Engineer: The target is a SUI1 domain-containing protein from unclassified Gammaproteobacteria, possibly just one domain of it: MAVYSTDLGRLCPDCHQPKADCVCGTQIKRIASDGVVRVHREIKGRSGKPVSIIRGLTLTPPALKQLCQRLKKSCGVGGSLNGSEILIQGDQREKILTILANEGIHALKGGG

The starting nanobody, numbered sequentially along its chain, is: QVQLQESGGGLVQAGDSLRLSCAASGRTSIIKTTGWFRQAPGKEREFVAGIVHKTGWTHYADFVKGRFTISRDNVKNTVYLQMNSLKPEDTAVYYCAASTGGVLSEDESEFKYWGQGTQVTVSS

Predicted structure:
Amino acid sequence: MAVYSTDLGRLCPDCHQPKADCVCGTQIKRIASDGVVRVHREIKGRSGKPVSIIRGLTLTPPALKQLCQRLKKSCGVGGSLNGSEILIQGDQREKILTILANEGIHALKGGG
Amino acid sequence: QVQLQESGGGLVQAGDSLRLSCAASGRTSIIKTTGWFRQAPGKEREFVAGIVHKTGWTHYADFVKGRFTISRDNVKNTVYLQMNSLKPEDTAVYYCAASTGGVLSEDESEFKYWGQGTQVTVSS
Repeated sequence: MAVYSTDLGRLCPDCHQPKADCVCGTQIKRIASDGVVRVHREIKGRSGKPVSIIRGLTLTPPALKQLCQRLKKSCGVGGSLNGSEILIQGDQREKILTILANEGIHALKGGG
Repeated sequence: QVQLQESGGGLVQAGDSLRLSCAASGRTSIIKTTGWFRQAPGKEREFVAGIVHKTGWTHYADFVKGRFTISRDNVKNTVYLQMNSLKPEDTAVYYCAASTGGVLSEDESEFKYWGQGTQVTVSS
């Protein structure tokens, strides 16, 4: 009548949770939209300083907030979340696109 | 440095298929993305499809609507454009272009290396 599983149970190779509790789909789940994500560079309205703006994201609000925090930390700069758009200070487009790709979010280098 | 050579163009009828090839030679290891562009007479050159070499991610212009497929053979350093269900509106010179940046763009100014183009003509 033991209900506990063996400590050697198989784990999801991606999220390291037991197979029954795997949440990898939840991490990648997006709000239904086929829009293309783009990372733009803008200077307009700033003191001549570039910013990188991520548009077209269809993530849930908690996922957007976590992504924004990760981008700020990884790029070592300030940033903000405005609706579904993420602003990162500086021209960080290459680095942002690399980070997005590692999280399964493919995006284009937008015009700037 | 890097040379690109397109092939596979020609005259076909509406509804036919063609497969374009873009063979890269020279310092091919610096190429990180490849795109196909096209230019019809009297029109501006426009993006058709692109592929990121590292990840295999692909992106298509809206007018493609699932008719074209871009793919890459890493061993042969060749990028393909499979064009199905061709329409007279697809008549154009098709150009292969390559970028050393690791991110894909639809903007032709982001592509440093260009082939000479191959003509595709689709008769009604």

Analyst: All structures and binding outcomes here are computed predictions, and none has been measured.

Engineer: What happens with Leu104→Arg, Ser105→Asp, Glu106→Asp and Glu110→Leu in the nanobody's CDR3?

Analyst: Leu104 rests against target Leu108, and both it and Ser105 hydrogen-bond to the backbone of target Lys109. Glu106 and Glu110 form salt bridges with target Arg38 and Lys109, respectively. Predicted affinity falls sharply, and no reliable binding position emerges. Disturbing so many contacts together is probably too much.

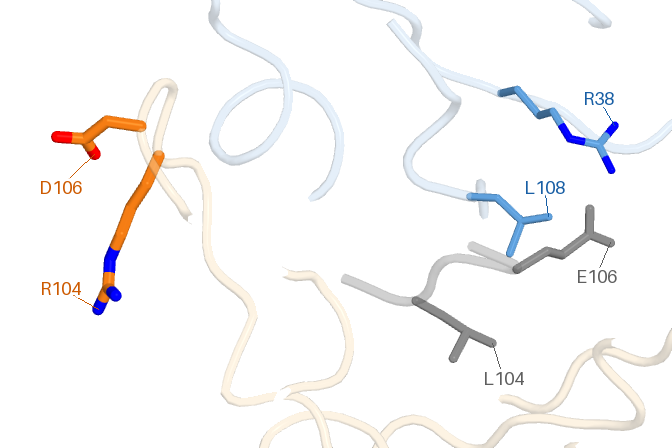
Leu104→Arg and Glu106→Asp are overlaid on the earlier pose near target Arg38 and Leu108, with old side chains gray, new ones orange and target residues blue. These views use one predicted model apiece and draw its polar contacts as dashes; the text follows the consensus of the predictions, so the two can differ.

Engineer: What about Thr55→Leu, Trp57→Asp, His59→Phe and Val103→Leu?

Analyst: In CDR2, Thr55 grazes target His106, Trp57 covers target His106, Ala107 and Leu108, and His59 meets target Val36 and Leu108. In CDR3, Val103 touches target Leu97 and Lys109. The modelled interface deteriorates badly, leaving the placement uncertain. Trading a broad aromatic ring for a small charged group is a plausible cause, though it isn't isolated.

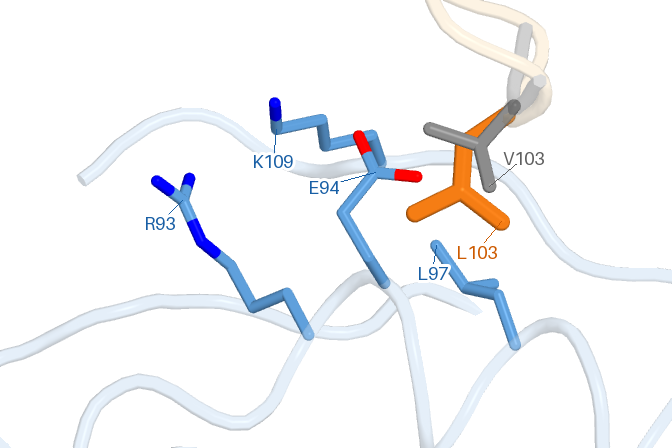
Val103→Leu is overlaid on the earlier pose near target Glu94, Leu97 and Lys109.

Engineer: And Leu104→Ile alone?

Analyst: Leu104 has that nonpolar contact with target Leu108 and a backbone-to-backbone hydrogen bond with target Lys109. Predicted affinity decreases steeply, with no dependable pose. Isoleucine is similarly hydrophobic but branches nearer the backbone, so leucine's particular shape seems to matter.

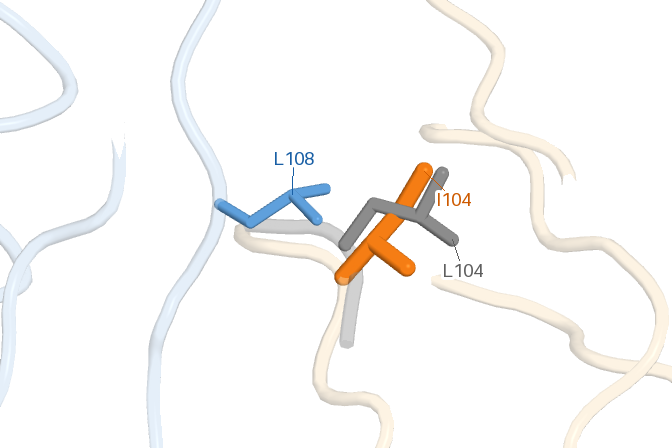
Leu104→Ile is shown beside target Leu108.

Engineer: What does Gly102→Asn do?

Analyst: Gly102, in CDR3, only brushes target Glu94. Predicted affinity is essentially unchanged. The asparagine finds no lasting partner, which suggests room for a side chain but nothing gained here. The starting design remains the running best.

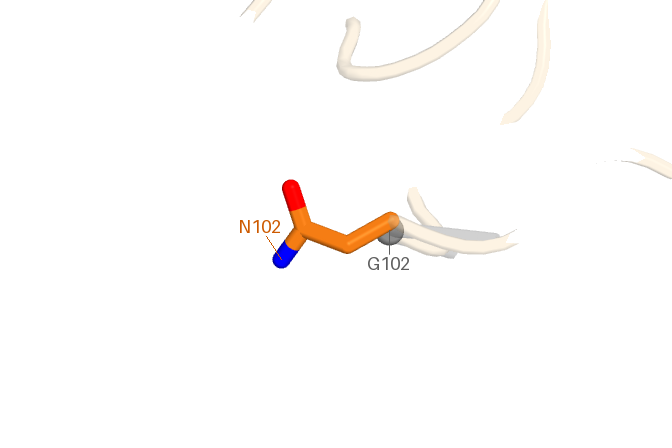
Gly102→Asn is shown with the old binder overlaid on the new pose and no target residue close enough to draw.

Engineer: How about Ile30→Ser, Lys54→Arg, Thr100→Ser and Glu106→Asp?

Analyst: The first three, one in each CDR, make no stable target contact. Glu106 pairs with target Arg38 and leans on target Leu108. Predicted affinity falls, and the pose becomes unreliable. Aspartate keeps the charge but may be too short for the salt bridge, although the other substitutions could also contribute.

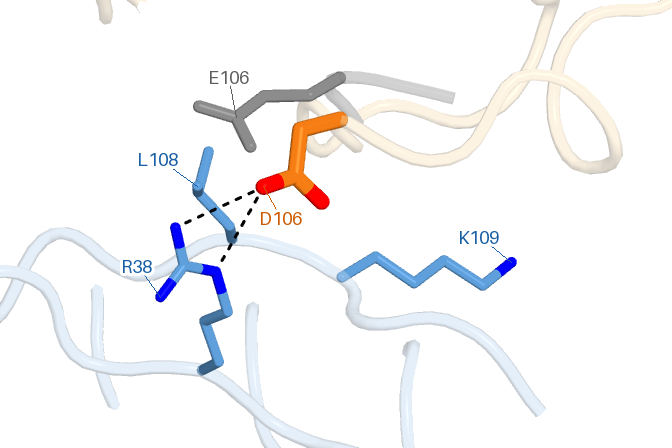
Glu106→Asp is shown near target Arg38, Leu108 and Lys109.

Engineer: What about Ser105→Arg on its own?

Analyst: Ser105 hydrogen-bonds to the backbone of target Lys109. Predicted affinity takes a large fall, and the nanobody has no clear placement. Arginine may be too bulky for a spot that suits a small polar group, and it brings positive charge toward a lysine.

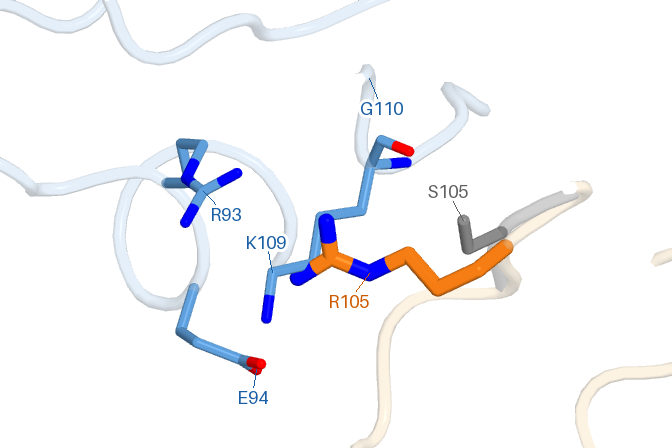
Ser105→Arg is overlaid on the earlier pose near target Arg93, Glu94, Lys109 and Gly110.

Engineer: And Glu106→Pro?

Analyst: Glu106 supplies the salt bridge to target Arg38 and a contact with target Leu108. The modelled interface deteriorates, without a trustworthy pose. Proline cannot pair with arginine and also constrains the backbone, so either effect could be responsible.

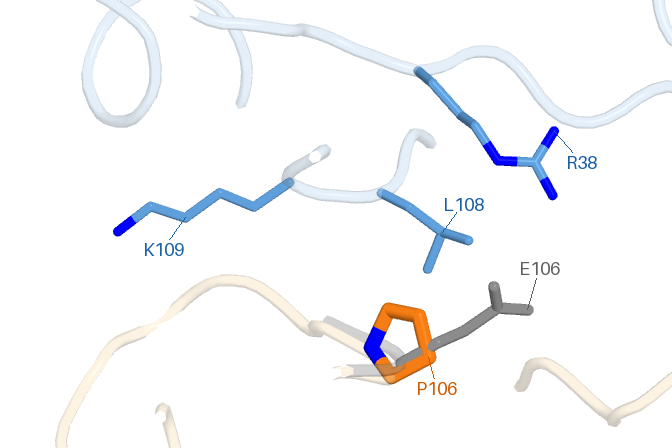
Glu106→Pro is shown near target Arg38, Leu108 and Lys109.

Engineer: How does a mutant with Trp57→Leu, Gly102→Ile, Leu104→Thr and Glu110→Arg fare?

Analyst: Trp57 and Leu104 both lie against target Leu108, Gly102 skims target Glu94, and Glu110 pairs with target Lys109. Predicted affinity decreases greatly, and the binding position is unresolved. Two hydrophobic side chains shrink while a charge attraction becomes a likely repulsion, but their effects can't be separated.

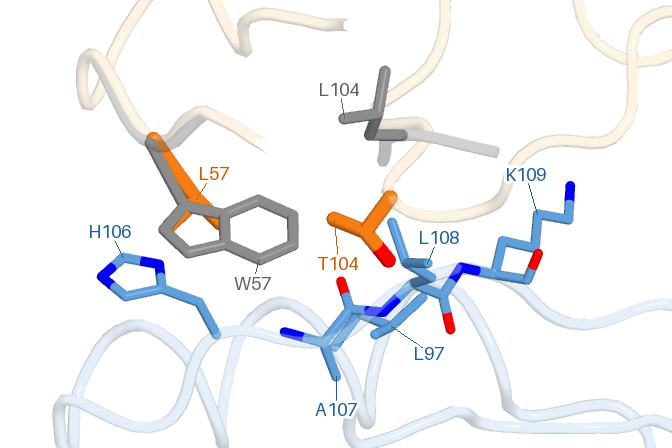
Trp57→Leu and Leu104→Thr are overlaid on the earlier pose near target Leu97 and His106 through Lys109.

Engineer: What about Thr55→Asn, Trp57→Phe and Lys112→Asp?

Analyst: Thr55 lightly touches target His106, Trp57 spans target His106 through Leu108, and Lys112 in CDR3 has no regular partner. The modelled interface deteriorates severely, with no credible pose. Phenylalanine may cover too little of that target loop, though the charge reversal at 112 could matter too.

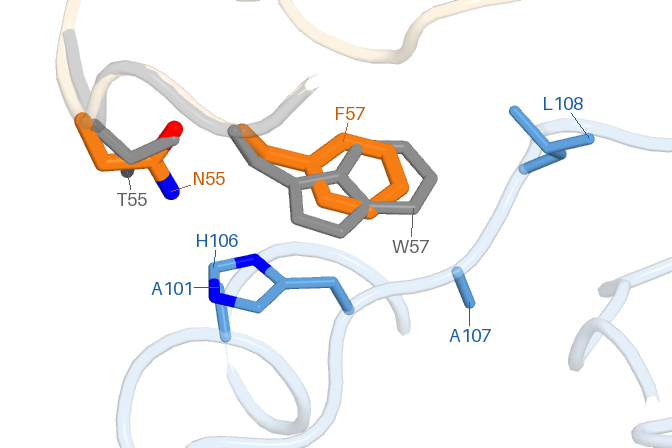
Trp57→Phe and Thr55→Asn are overlaid on the earlier pose near target Ala101 and His106 through Leu108.

Engineer: Suppose Trp57→Phe comes with Thr55→Arg, Gly101→Ala and Glu110→Asp?

Analyst: Trp57 and Thr55 meet target His106 as before, Gly101 has no consistent contact, and Glu110 bridges to target Lys109. Predicted affinity decreases, and the placement is again doubtful. The smaller ring is a recurring suspect, but it never appears alone.

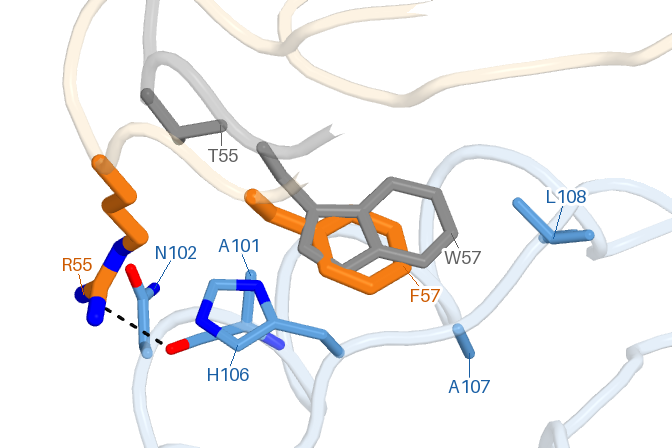
Trp57→Phe and Thr55→Arg are shown near target Ala101, Asn102 and His106 through Leu108.

Engineer: And Lys32→Asp, Thr33→Ser and Lys54→Ile?

Analyst: None of these CDR1 and CDR2 residues holds a steady contact with the target. Predicted affinity falls heavily, and no convincing pose emerges. The contacts don't explain this; loop shape or the loss of two positive charges might.

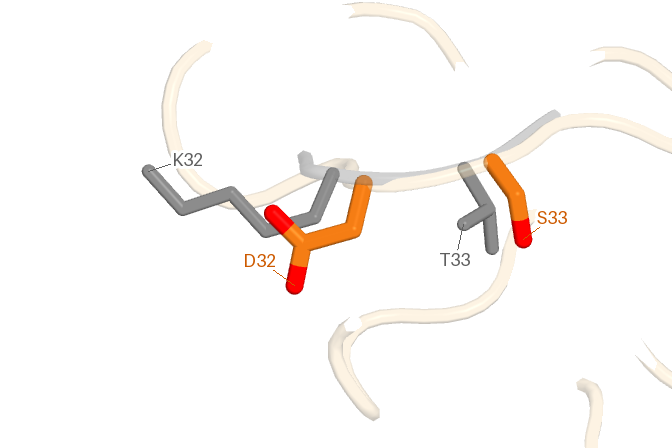
Lys32→Asp and Thr33→Ser are shown with no target residue close enough to draw.

Engineer: What does Val103→Trp do?

Analyst: Val103 sits against Leu97 in the target's helix and Lys109 in its loop. Predicted affinity rises, making this mutant the running best. Trp103 keeps the Leu97 contact and meets target Glu94 in place of Lys109. Its broad ring probably covers more of the helix, including the nonpolar stem of the glutamate.

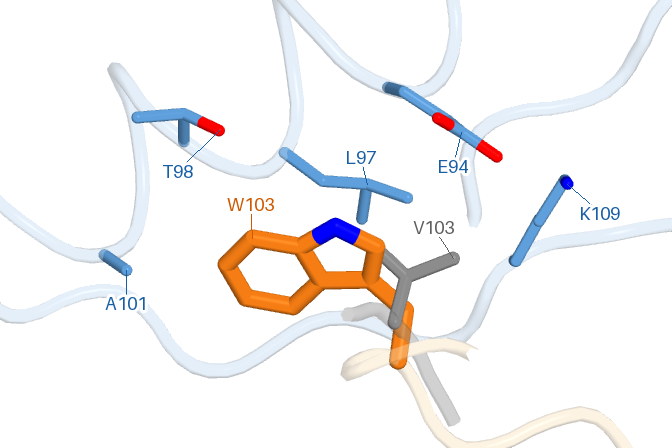
Val103→Trp is shown among target Glu94, Leu97, Thr98, Ala101 and Lys109.

Engineer: From there, what about Trp57→Tyr, Trp103→Phe, Leu104→Thr and Glu106→Tyr?

Analyst: Trp57 covers target His106 through Leu108, and Trp103 covers target Glu94 and Leu97. Leu104 and Glu106 both touch target Leu108, with Glu106 also bridging to target Arg38. The modelled interface deteriorates drastically, leaving no reliable pose. Smaller rings, a lost charge and another replacement of the sensitive Leu104 could all contribute.

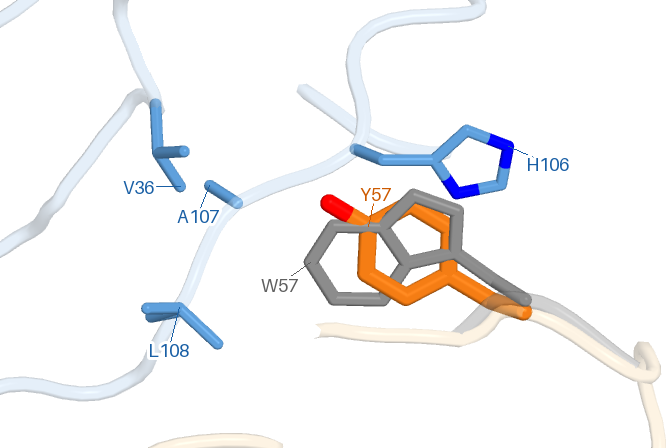
Trp57→Tyr is overlaid on the earlier pose near target Val36 and His106 through Leu108.

Engineer: And Trp103→Pro alone?

Analyst: Trp103 lies across target Glu94 and Leu97. Predicted affinity decreases sharply. Proline still touches both, but the nanobody shifts position. Reaching the same residues seems insufficient: proline offers far less surface and may distort CDR3.

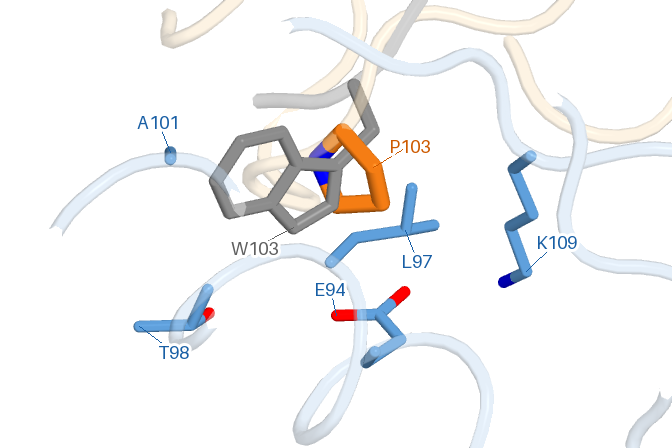
Trp103→Pro is shown among target Glu94, Leu97, Thr98, Ala101 and Lys109.

Engineer: How about His59→Gly, Leu104→Gln and Asp107→Phe?

Analyst: His59 contacts target Val36 and Leu108, Leu104 also meets Leu108, and Asp107 just reaches target Gly111. There is a large fall in predicted affinity, and the pose is uncertain. Removing one of Leu108's partners and making another polar plausibly hurts, though the added phenylalanine may too.

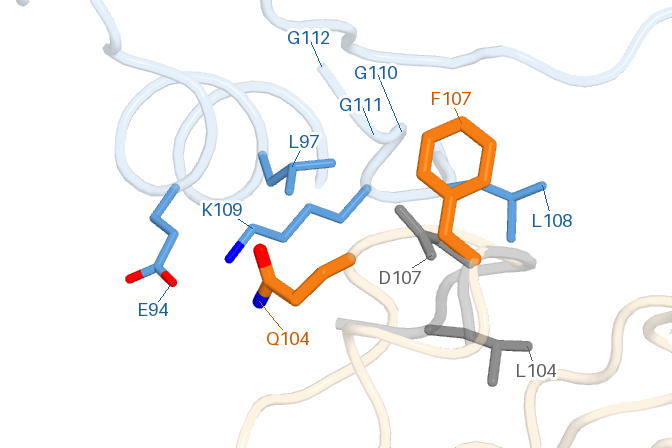
Leu104→Gln and Asp107→Phe are overlaid on the earlier pose near target Glu94, Leu97 and Leu108 through Gly112.

Engineer: What happens with Thr34→Ser, Gly102→Asn and Glu110→Asp?

Analyst: In the running best, Thr34 in CDR1 and Gly102 have no stable target contacts, while Glu110 touches and pairs with target Lys109. Predicted affinity increases, and all three are carried forward. Ser34 makes no steady contact, and the nanobody's Asn102 brushes target Thr98, Ala101 and Asn102. Asp110 keeps the salt bridge, despite nearing the like charge of target Glu94.

Meanwhile, His59 loses target Val36, Leu104 loses target Leu108, and Ser105 loses its hydrogen bond. A better fit along the helix may compensate. No substitution earns the credit alone: Gly102→Asn was neutral earlier, and Glu110→Asp was part of a mutant whose predicted affinity fell.

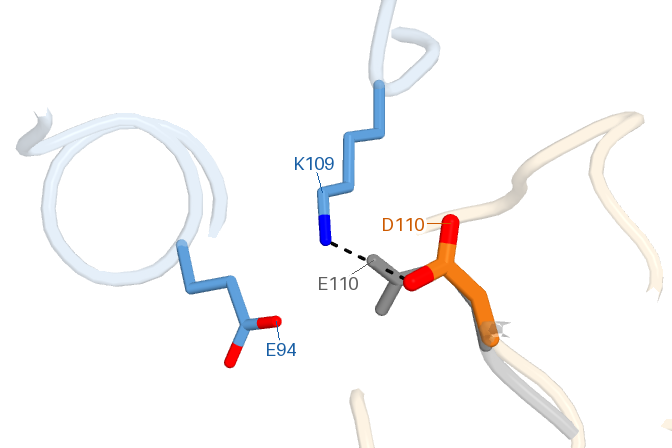
Glu110→Asp is shown near target Glu94 and Lys109, with the old binder overlaid on the new pose.

Engineer: And Lys54→Arg, Thr55→Met, Gly101→Val and Ser109→Lys?

Analyst: Of these, only Thr55 has a steady contact, now resting against target His106. The modelled interface improves, and this mutant becomes the running best. None of the four new side chains holds a target contact. Instead, Trp57 leaves target Ala107 and Leu108 for target Ala101, Gly104 and Ile105. The benefit may come indirectly from reseating that ring, but which substitution is responsible is unclear.

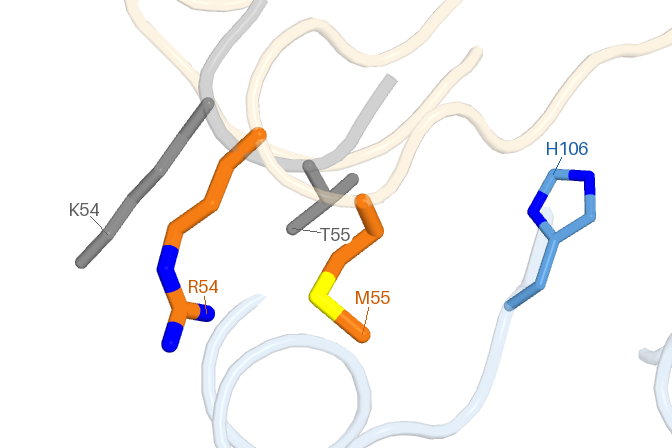
Thr55→Met and Lys54→Arg are shown near target His106.

Engineer: Which design is best overall?

Analyst: That last mutant, which combines Val103→Trp with both retained sets of substitutions: QVQLQESGGGLVQAGDSLRLSCAASGRTSIIKTSGWFRQAPGKEREFVAGIVHRMGWTHYADFVKGRFTISRDNVKNTVYLQMNSLKPEDTAVYYCAASTVNWLSEDEKDFKYWGQGTQVTVSS

Its modelled interface is confident, and its predicted affinity is far above the starting design's.

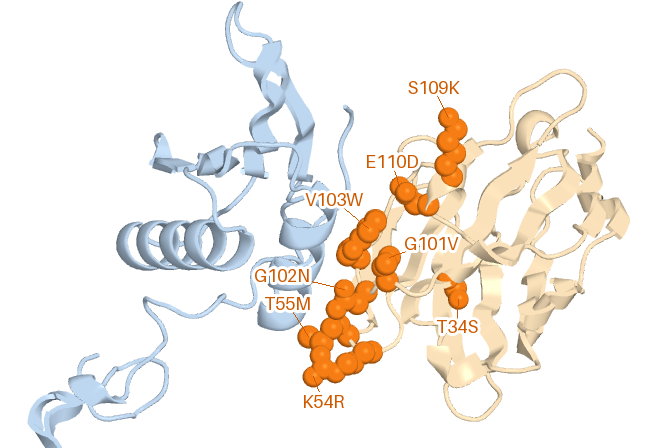
The whole final complex is shown with the target pale blue, the nanobody pale orange and side chains that differ from the start as orange spheres.

Engineer: What does this target want from a binder?

Analyst: The predictions favor broad rings against its helix and the following loop. The binder's Trp103 covers target Glu94, Leu97 and Lys109 and hydrogen-bonds to target Thr98, while Trp57 covers target Ala101 and Gly104 through His106. The case for Trp103 is firmer, since Trp57 never changes alone.

They also favor leucine at binder position 104, which in the final design again meets target Leu108, alongside His59. The backbones of binder Leu104 and Thr58 hydrogen-bond to target Lys109 and His106, respectively. Asparagine at binder position 102 touches target Ala101 and hydrogen-bonds to target Asn102, and an acidic side chain at binder position 110 pairs with target Lys109.

In the binder, the predictions argue against isoleucine at 104, arginine at 105 and proline at 103 or 106. They favor keeping Ser105 and Glu106, though their original contacts do not persist. Loop residues without target contacts also call for care, because changing them can move predicted affinity either way.